User: What is the target?

Expert: It is a PadR family transcriptional regulator from Lactococcus. The site spans helices, strands and neighbouring loops.

User: Here is the target: MLDIIVKEVVIINYINESQLRKGIVEGFLLMIIGQSVDLYGYEISQKFADIGVDDVSMGTIYPILTKFEKNDWVITEIRKSDEGPSRKYYALSAEGKLAQADFISRFATYINIFESLR

And the starting 87-residue minibinder: MSEEEEEKLKKVARKLAKKLAKKLKEKYGVTLTEENIENLVLAYGSGGEDFIRYIQEILKKKGVNVSYEEAKKIAEEFMKELEKALQ

Computed backbone of the complex, before any changes:
């Protein structure tokens, strides 16, 4: 029914999206990791695509995961398999769960401000 | 692993990632950025599956589609060279 509505669209970007979304992507990454028992990096990139954030590639994710490891926000385990290459799995540590809760609280504040202004 | 051993591994892996970048340029005509090279090192540290998938992603973004099996062969050669360099 809505099969031919979208054609070529001219997109105008008034705000610099890369700076705006950098902190949000880190917070979403914490939330994605926290929603699963554990995940490896490729799975995390696929999860971003599934929720409609298509431009978050493995190249974007790896530096953030490295930061999370340095902050002790994730615990990791390398799993070897007879049937394929090894995988490094990530799960939230106790401190990572606190970082996730902090992000959710701060993001909720921005949502409230947005609602008050619209 | 000690800080000294980890730093040695990263230094060797970075050197080999630059060599891999040259091989990819020769074979596929693609030019990797310094960011791509650093991310190769990070992907290697995230396990063999991620390393293979990142090689596919880099090449795809440069307009070259390779199979998982082809990327796996590239990754296996890198891992062999790294193992040898660390002995």
């Amino acid at each position: 029914m809505l099969d031919i509505i979208v054609k070529e669209v001219v997109i105008i970007n008034y705000i610099n999206e890369s700076q705006l979304r950098k902190g949000i992507v880190e917070g979403f990454l914490l939330m994605i990791i926290g929603q699963s028992v554990d995940l490896y990096g490729y799975e995390i990139s696929q999860k971003f695509a599934d929720i409609g954030v298509d431009d978050v590639s493995m190249g974007t994710i790896y530096p953030i995961l490295t930061k999370f490891e340095k902050n002790d926000w994730v615990i990791t385990e390398i799993r070897k398999s007879d049937e394929g290459p090894s995988r490094k799995y990530y799960a939230l540590s106790a401190e990572g769960k606190l970082a996730q809760a902090d992000f959710i609280s701060r993001f909720a504040t921005y949502i409230n401000i947005f609602e008050s202004l619209r | 692993m000690s800080e000294e051993e980890e730093e040695k591994l990263k230094k060797v892996a970075r050197k080999l990632a630059k060599k891999l970048a040259k091989k990819l340029k020769e074979k596929y005509g693609v030019t990797l950025t310094e960011e791509n090279i650093e991310n190769l090192v990070l992907a290697y540290g995230s396990g063999g599956e991620d390393f293979i998938r990142y090689i596919q992603e880099i090449l795809k973004k440069k307009g070259v589609n390779v199979s998982y099996e082809e990327a796996k062969k590239i990754a296996e050669e890198f891992m062999k060279e790294l193992e040898k360099a660390l002995q």

How should I read the results?

Expert: Every structure and outcome reflects a computed view of the interface, not an experiment. Each variant is compared with the reference, the best design so far. Changed residues belong to the binder, and the partners they contact to the target.

User: What about glutamate in place of Gly47 and arginine in place of Glu57?

Expert: Loop residue Gly47 grazes Ser86 and Lys88, while Glu57 in helix 3 hydrogen-bonds to the Met58 and Gly59 backbone. Predicted binding is greatly reduced, with no reliable placement. Arginine may be unable to replace those bonds, but neither change is isolated.

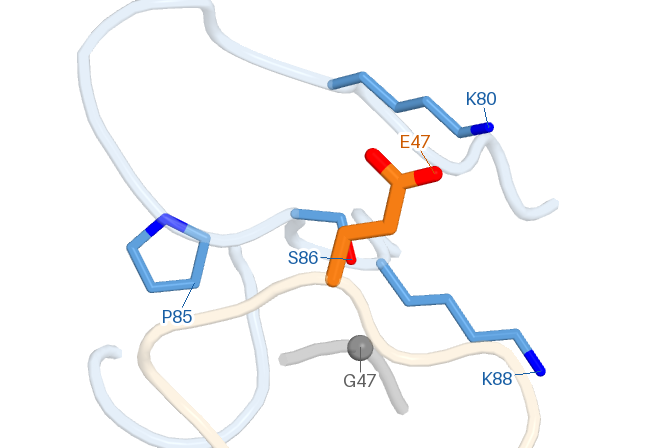
Glutamate in place of Gly47, overlaid on the earlier pose near Lys80, Pro85, Ser86 and Lys88 (old side chain gray, new orange, target blue). In every panel, a dashed line is a polar contact in that particular model; the text goes by what most predictions agree on, which may be fewer bonds.

User: Methionine in place of Gly45, with glutamate in place of Lys61?

Expert: Gly45 in helix 2 brushes Lys88, and Lys61 in helix 3 hydrogen-bonds to Ser57. Predicted binding is improved, making this the reference. Both new residues only graze those partners, so the contacts don't explain the gain.

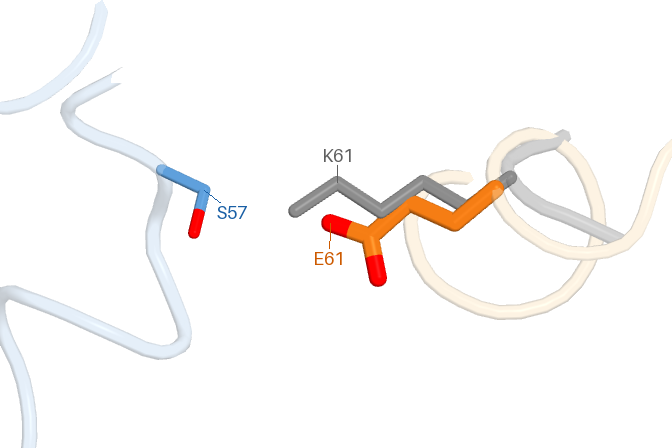
Glutamate in place of Lys61, beside target Ser57.

User: Lysine in place of Leu42, with proline in place of Arg53?

Expert: Leu42 in helix 2 rests against Tyr62 and Pro63, and Arg53 in helix 3 against Tyr42 and Met58. This is a far poorer predicted binder, lacking a dependable pose. Proline may disrupt the helix, and lysine may contribute.

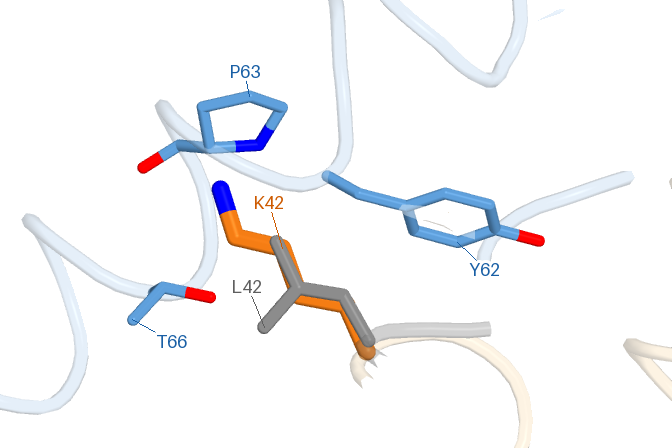
Lysine in place of Leu42, overlaid on the earlier pose near target Tyr62, Pro63 and Thr66.

User: Serine in place of Gly48?

Expert: This loop glycine bonds through its backbone to Ser86. Predicted binding is essentially unchanged, so glycine stays. Serine adds a hydrogen bond to Ser86, perhaps too exposed to matter.

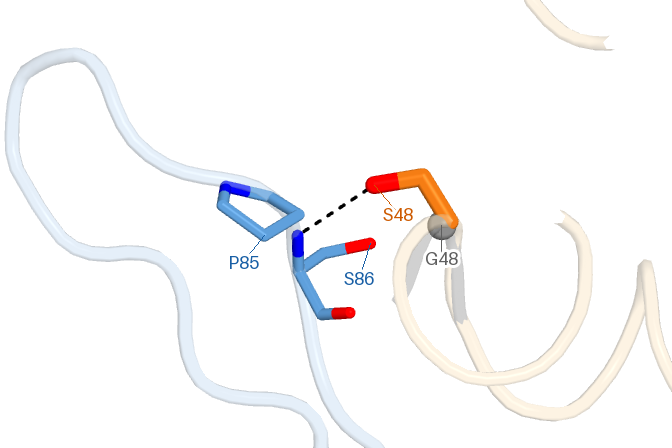
Serine in place of Gly48, near target Pro85 and Ser86.

User: Glutamate in place of Asp50?

Expert: Asp50 in helix 3 hydrogen-bonds to Tyr62 and the Gly41 and Tyr42 backbone, and touches Met58. Predicted affinity decreases sharply, and no convincing complex forms. The charge is conserved, so the extra length probably misfits.

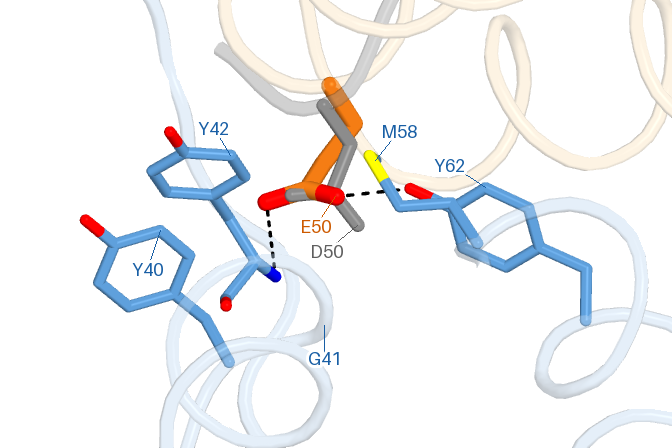
Glutamate in place of Asp50, among target Gly41, Tyr42, Met58 and Tyr62.

User: Proline in place of Glu49?

Expert: Glu49, in the loop, lies against Tyr40 and Arg87 and shares a backbone hydrogen bond with Ser86. The variant is predicted to bind far worse, its placement uncertain. Proline lacks an amide hydrogen and restricts the backbone, which may not suit this pose.

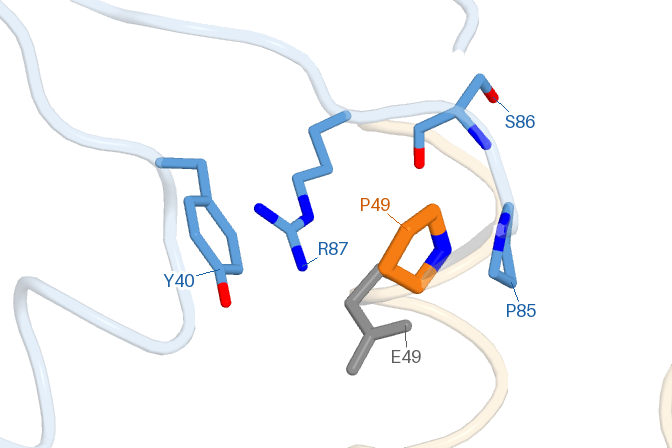
Proline in place of Glu49, overlaid on the earlier pose near target Tyr40, Ser86 and Arg87.

User: Isoleucine in place of Asp50, with valine in place of Arg53?

Expert: Asp50 bonds to Gly41, Tyr42 and Tyr62, while Arg53 touches Tyr42 and Met58. Predicted binding is greatly reduced, with no settled pose. Isoleucine cannot make aspartate's hydrogen bonds, a plausible contributor.

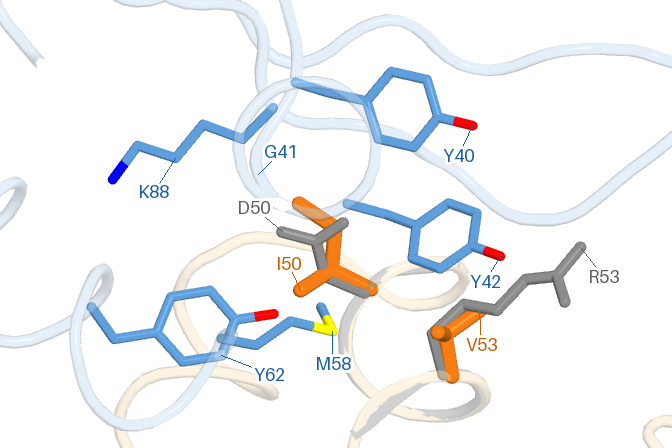
Isoleucine and valine in place of Asp50 and Arg53, overlaid on the earlier pose near target Tyr42, Met58 and Tyr62.

User: And isoleucine in place of Asp50, with methionine in place of Arg53?

Expert: The same contacts are at stake. This too is a far poorer predicted binder without a reliable pose. Suspicion falls on the shared isoleucine, though both variants also lose Arg53.

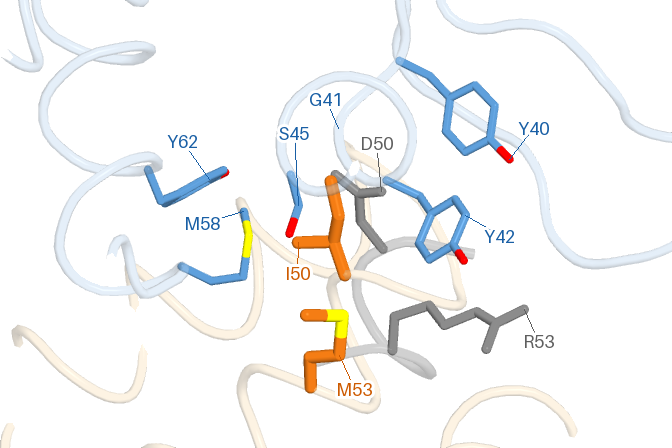
Isoleucine and methionine in place of Asp50 and Arg53, near target Tyr42, Met58 and Tyr62.

User: Lysine in place of Leu42, alone?

Expert: Leucine covers Tyr62 and Pro63. Predicted affinity decreases. Lysine keeps only Tyr62, and binder Asn39 stops resting against Gly59. These rings probably prefer a nonpolar neighbour.

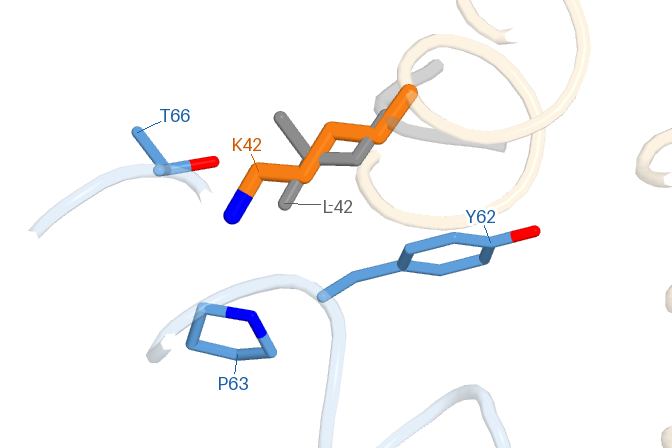
Lysine in place of Leu42, near target Tyr62, Pro63 and Thr66.

User: Phenylalanine in place of Met45?

Expert: Met45 only skims Lys88. The change is predicted to improve binding and joins the reference. The pose shifts: Phe45 meets Ile78 and forms a backbone hydrogen bond with Lys88. Binder Met1 reaches Ile78 and Lys80, and binder Glu5 forms a salt bridge with Lys80, while binder Asn39 and Leu42 leave Gly59 and Pro63 respectively. The ring plausibly anchors the binder on the nonpolar Ile78.

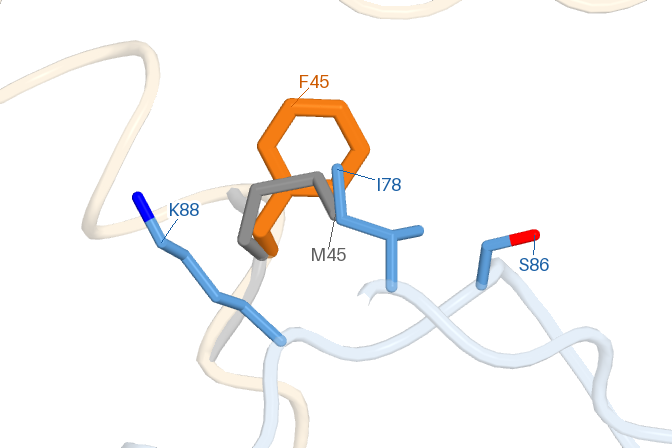
Phenylalanine in place of Met45, with the old binder overlaid on the new pose, near target Ile78, Ser86 and Lys88.

User: Aspartate in place of Ser46?

Expert: Ser46 in helix 2 now touches Gly41 and hydrogen-bonds to Tyr62 and the Tyr42 backbone. Predicted binding is greatly reduced. Aspartate bonds to all three, but hydrogen bonds from binder Glu6, Phe45 and Asp50 disappear. Accommodating it may strain the wider interface.

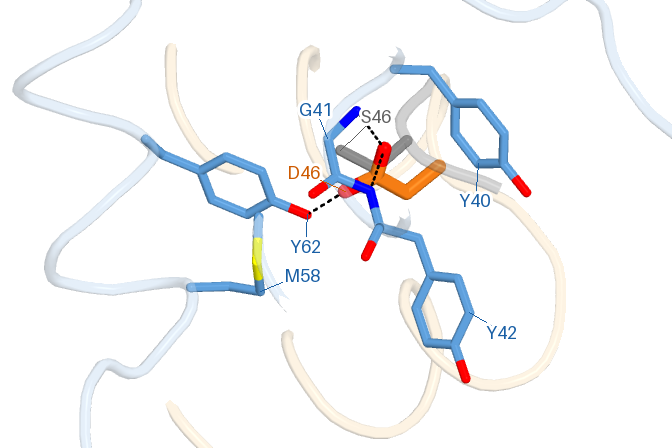
Aspartate in place of Ser46, near target Gly41, Tyr42 and Tyr62.

User: Leucine in place of Glu6?

Expert: Glu6 in helix 1 leans on Ile78 and hydrogen-bonds to its backbone. Predicted affinity decreases steeply. Leucine finds no lasting contact, and the pose shifts, regaining some earlier contacts while losing those of binder Met1 and Glu5. A long polar side chain here may help hold helix 1 against the target.

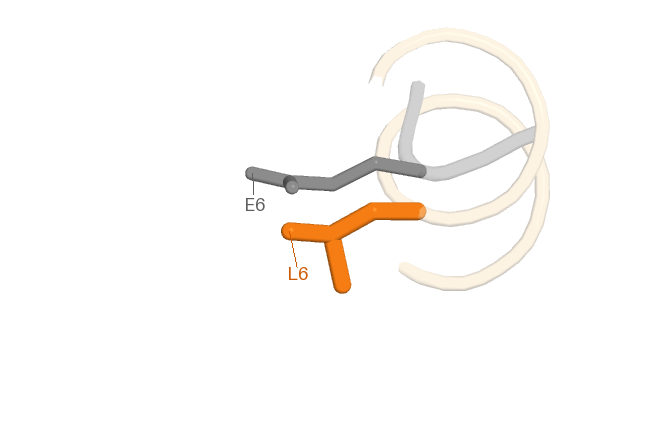
Leucine in place of Glu6, with the old binder overlaid on the new pose and no target residue close enough to draw.

User: Glutamate in place of Gly47, alone?

Expert: Gly47 now lightly contacts Tyr42 and Arg87. The change is predicted to impair binding. Glutamate gains Tyr40 and Tyr42 packing and a salt bridge with Arg87, but binder Asp50 loses Tyr42 and Ser45, which may cost more.

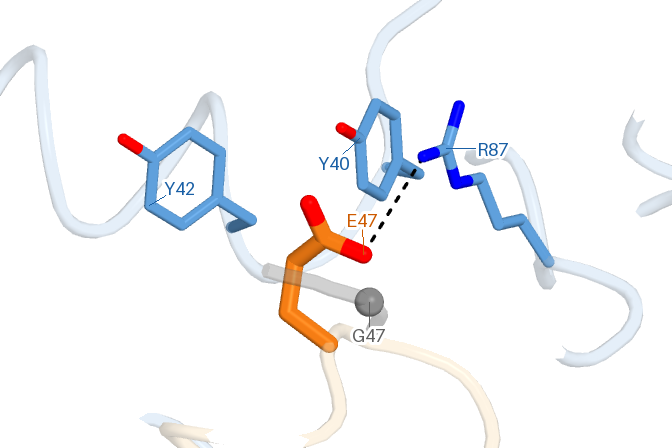
Glutamate in place of Gly47, near target Tyr40, Tyr42 and Arg87.

User: Lysine in place of Glu6, with glycine in place of Asp50?

Expert: Glu6 holds Ile78, while Asp50 touches Tyr42 and Met58 and hydrogen-bonds to Ser45 and Tyr62. The variant is predicted to bind far worse. Lys6 still meets Ile78, but Gly50 merely brushes Tyr42, suggesting that losing aspartate is the larger problem.

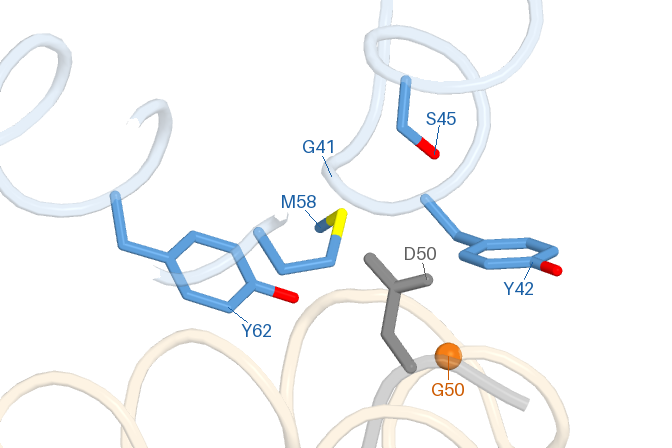
Glycine in place of Asp50, near target Tyr42, Ser45, Met58 and Tyr62.

User: Leucine in place of Met1?

Expert: The terminal methionine lies against Ile78 and Lys80. Predicted binding is about unchanged, and the reference stands. Leucine keeps both and adds a backbone bond to Ile78, possibly offset by binder Glu5 losing its salt bridge.

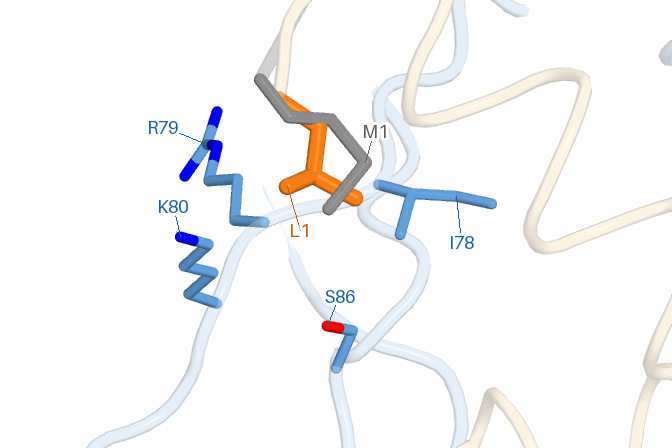
Leucine in place of Met1, near target Ile78 and Lys80.

User: Proline in place of Glu49, on the current reference?

Expert: Here Glu49 only grazes Tyr42. Predicted affinity increases, and proline is carried forward. Its ring sits against Tyr42. The shifted pose has no bond from this position to Ser86 to lose, which may explain the reversal.

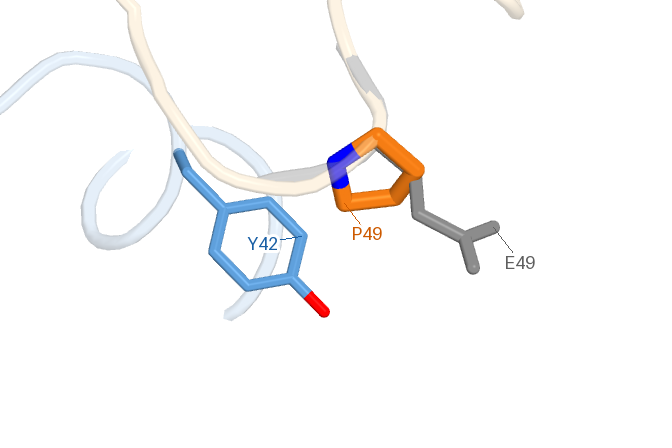
Proline in place of Glu49, beside target Tyr42.

User: Lysine in place of Glu6, alone?

Expert: Glu6 still touches Ile78 and bonds to its backbone. Predicted binding stays about level, so glutamate remains. Lysine keeps the packing and forms a salt bridge with Glu77, apparently compensating for the lost bond. This further implicates Gly50 in the earlier pair.

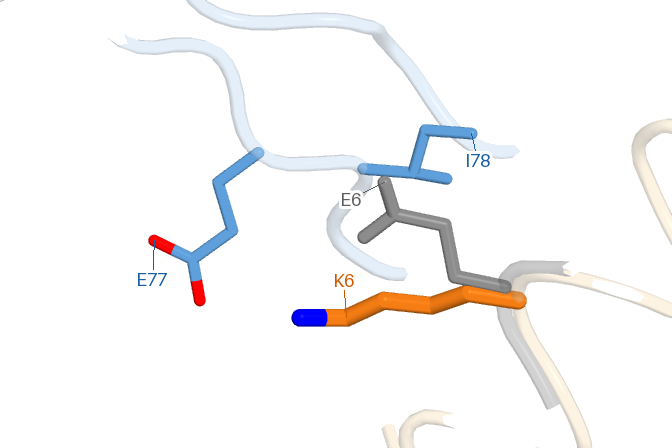
Lysine in place of Glu6, near target Glu77 and Ile78.

User: Which design is best overall?

Expert: It has phenylalanine in place of Gly45, proline in place of Glu49 and glutamate in place of Lys61. It is a far better predicted binder than the start, with a confidently modelled interface: MSEEEEEKLKKVARKLAKKLAKKLKEKYGVTLTEENIENLVLAYFSGGPDFIRYIQEILKEKGVNVSYEEAKKIAEEFMKELEKALQ

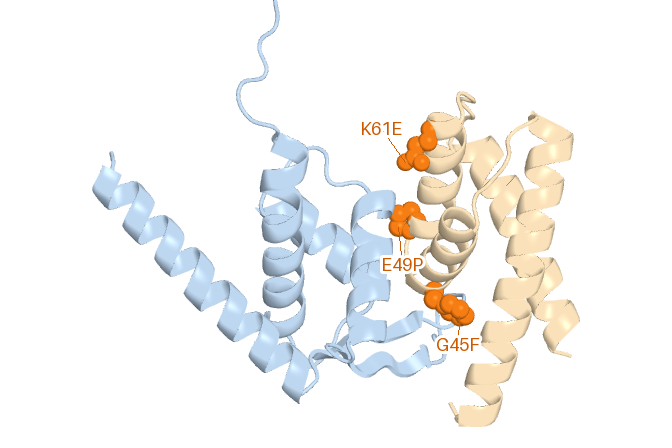
The final complex, target pale blue and binder pale orange, with side chains that differ from the start as orange spheres.

User: What does this target want from a binder?

Expert: The predictions favor an aromatic residue at binder position 45 and a long polar one at 6, both against target Ile78, with a nonpolar residue at 1 alongside. Around target Tyr42, Met58 and Tyr62, they favor leucine at 42, a small hydrogen-bonding serine at 46 and aspartate at 50. Binder Tyr54 and Glu57 also contact this patch, though neither is changed alone. Proline at 49 suits only the shifted pose.

They disfavor lysine at 42, acidic residues at 46 or 47, and leucine at 6, and every variant replacing Asp50 fares much worse. Extra local contacts are no guarantee of better predicted binding, especially when others are lost elsewhere.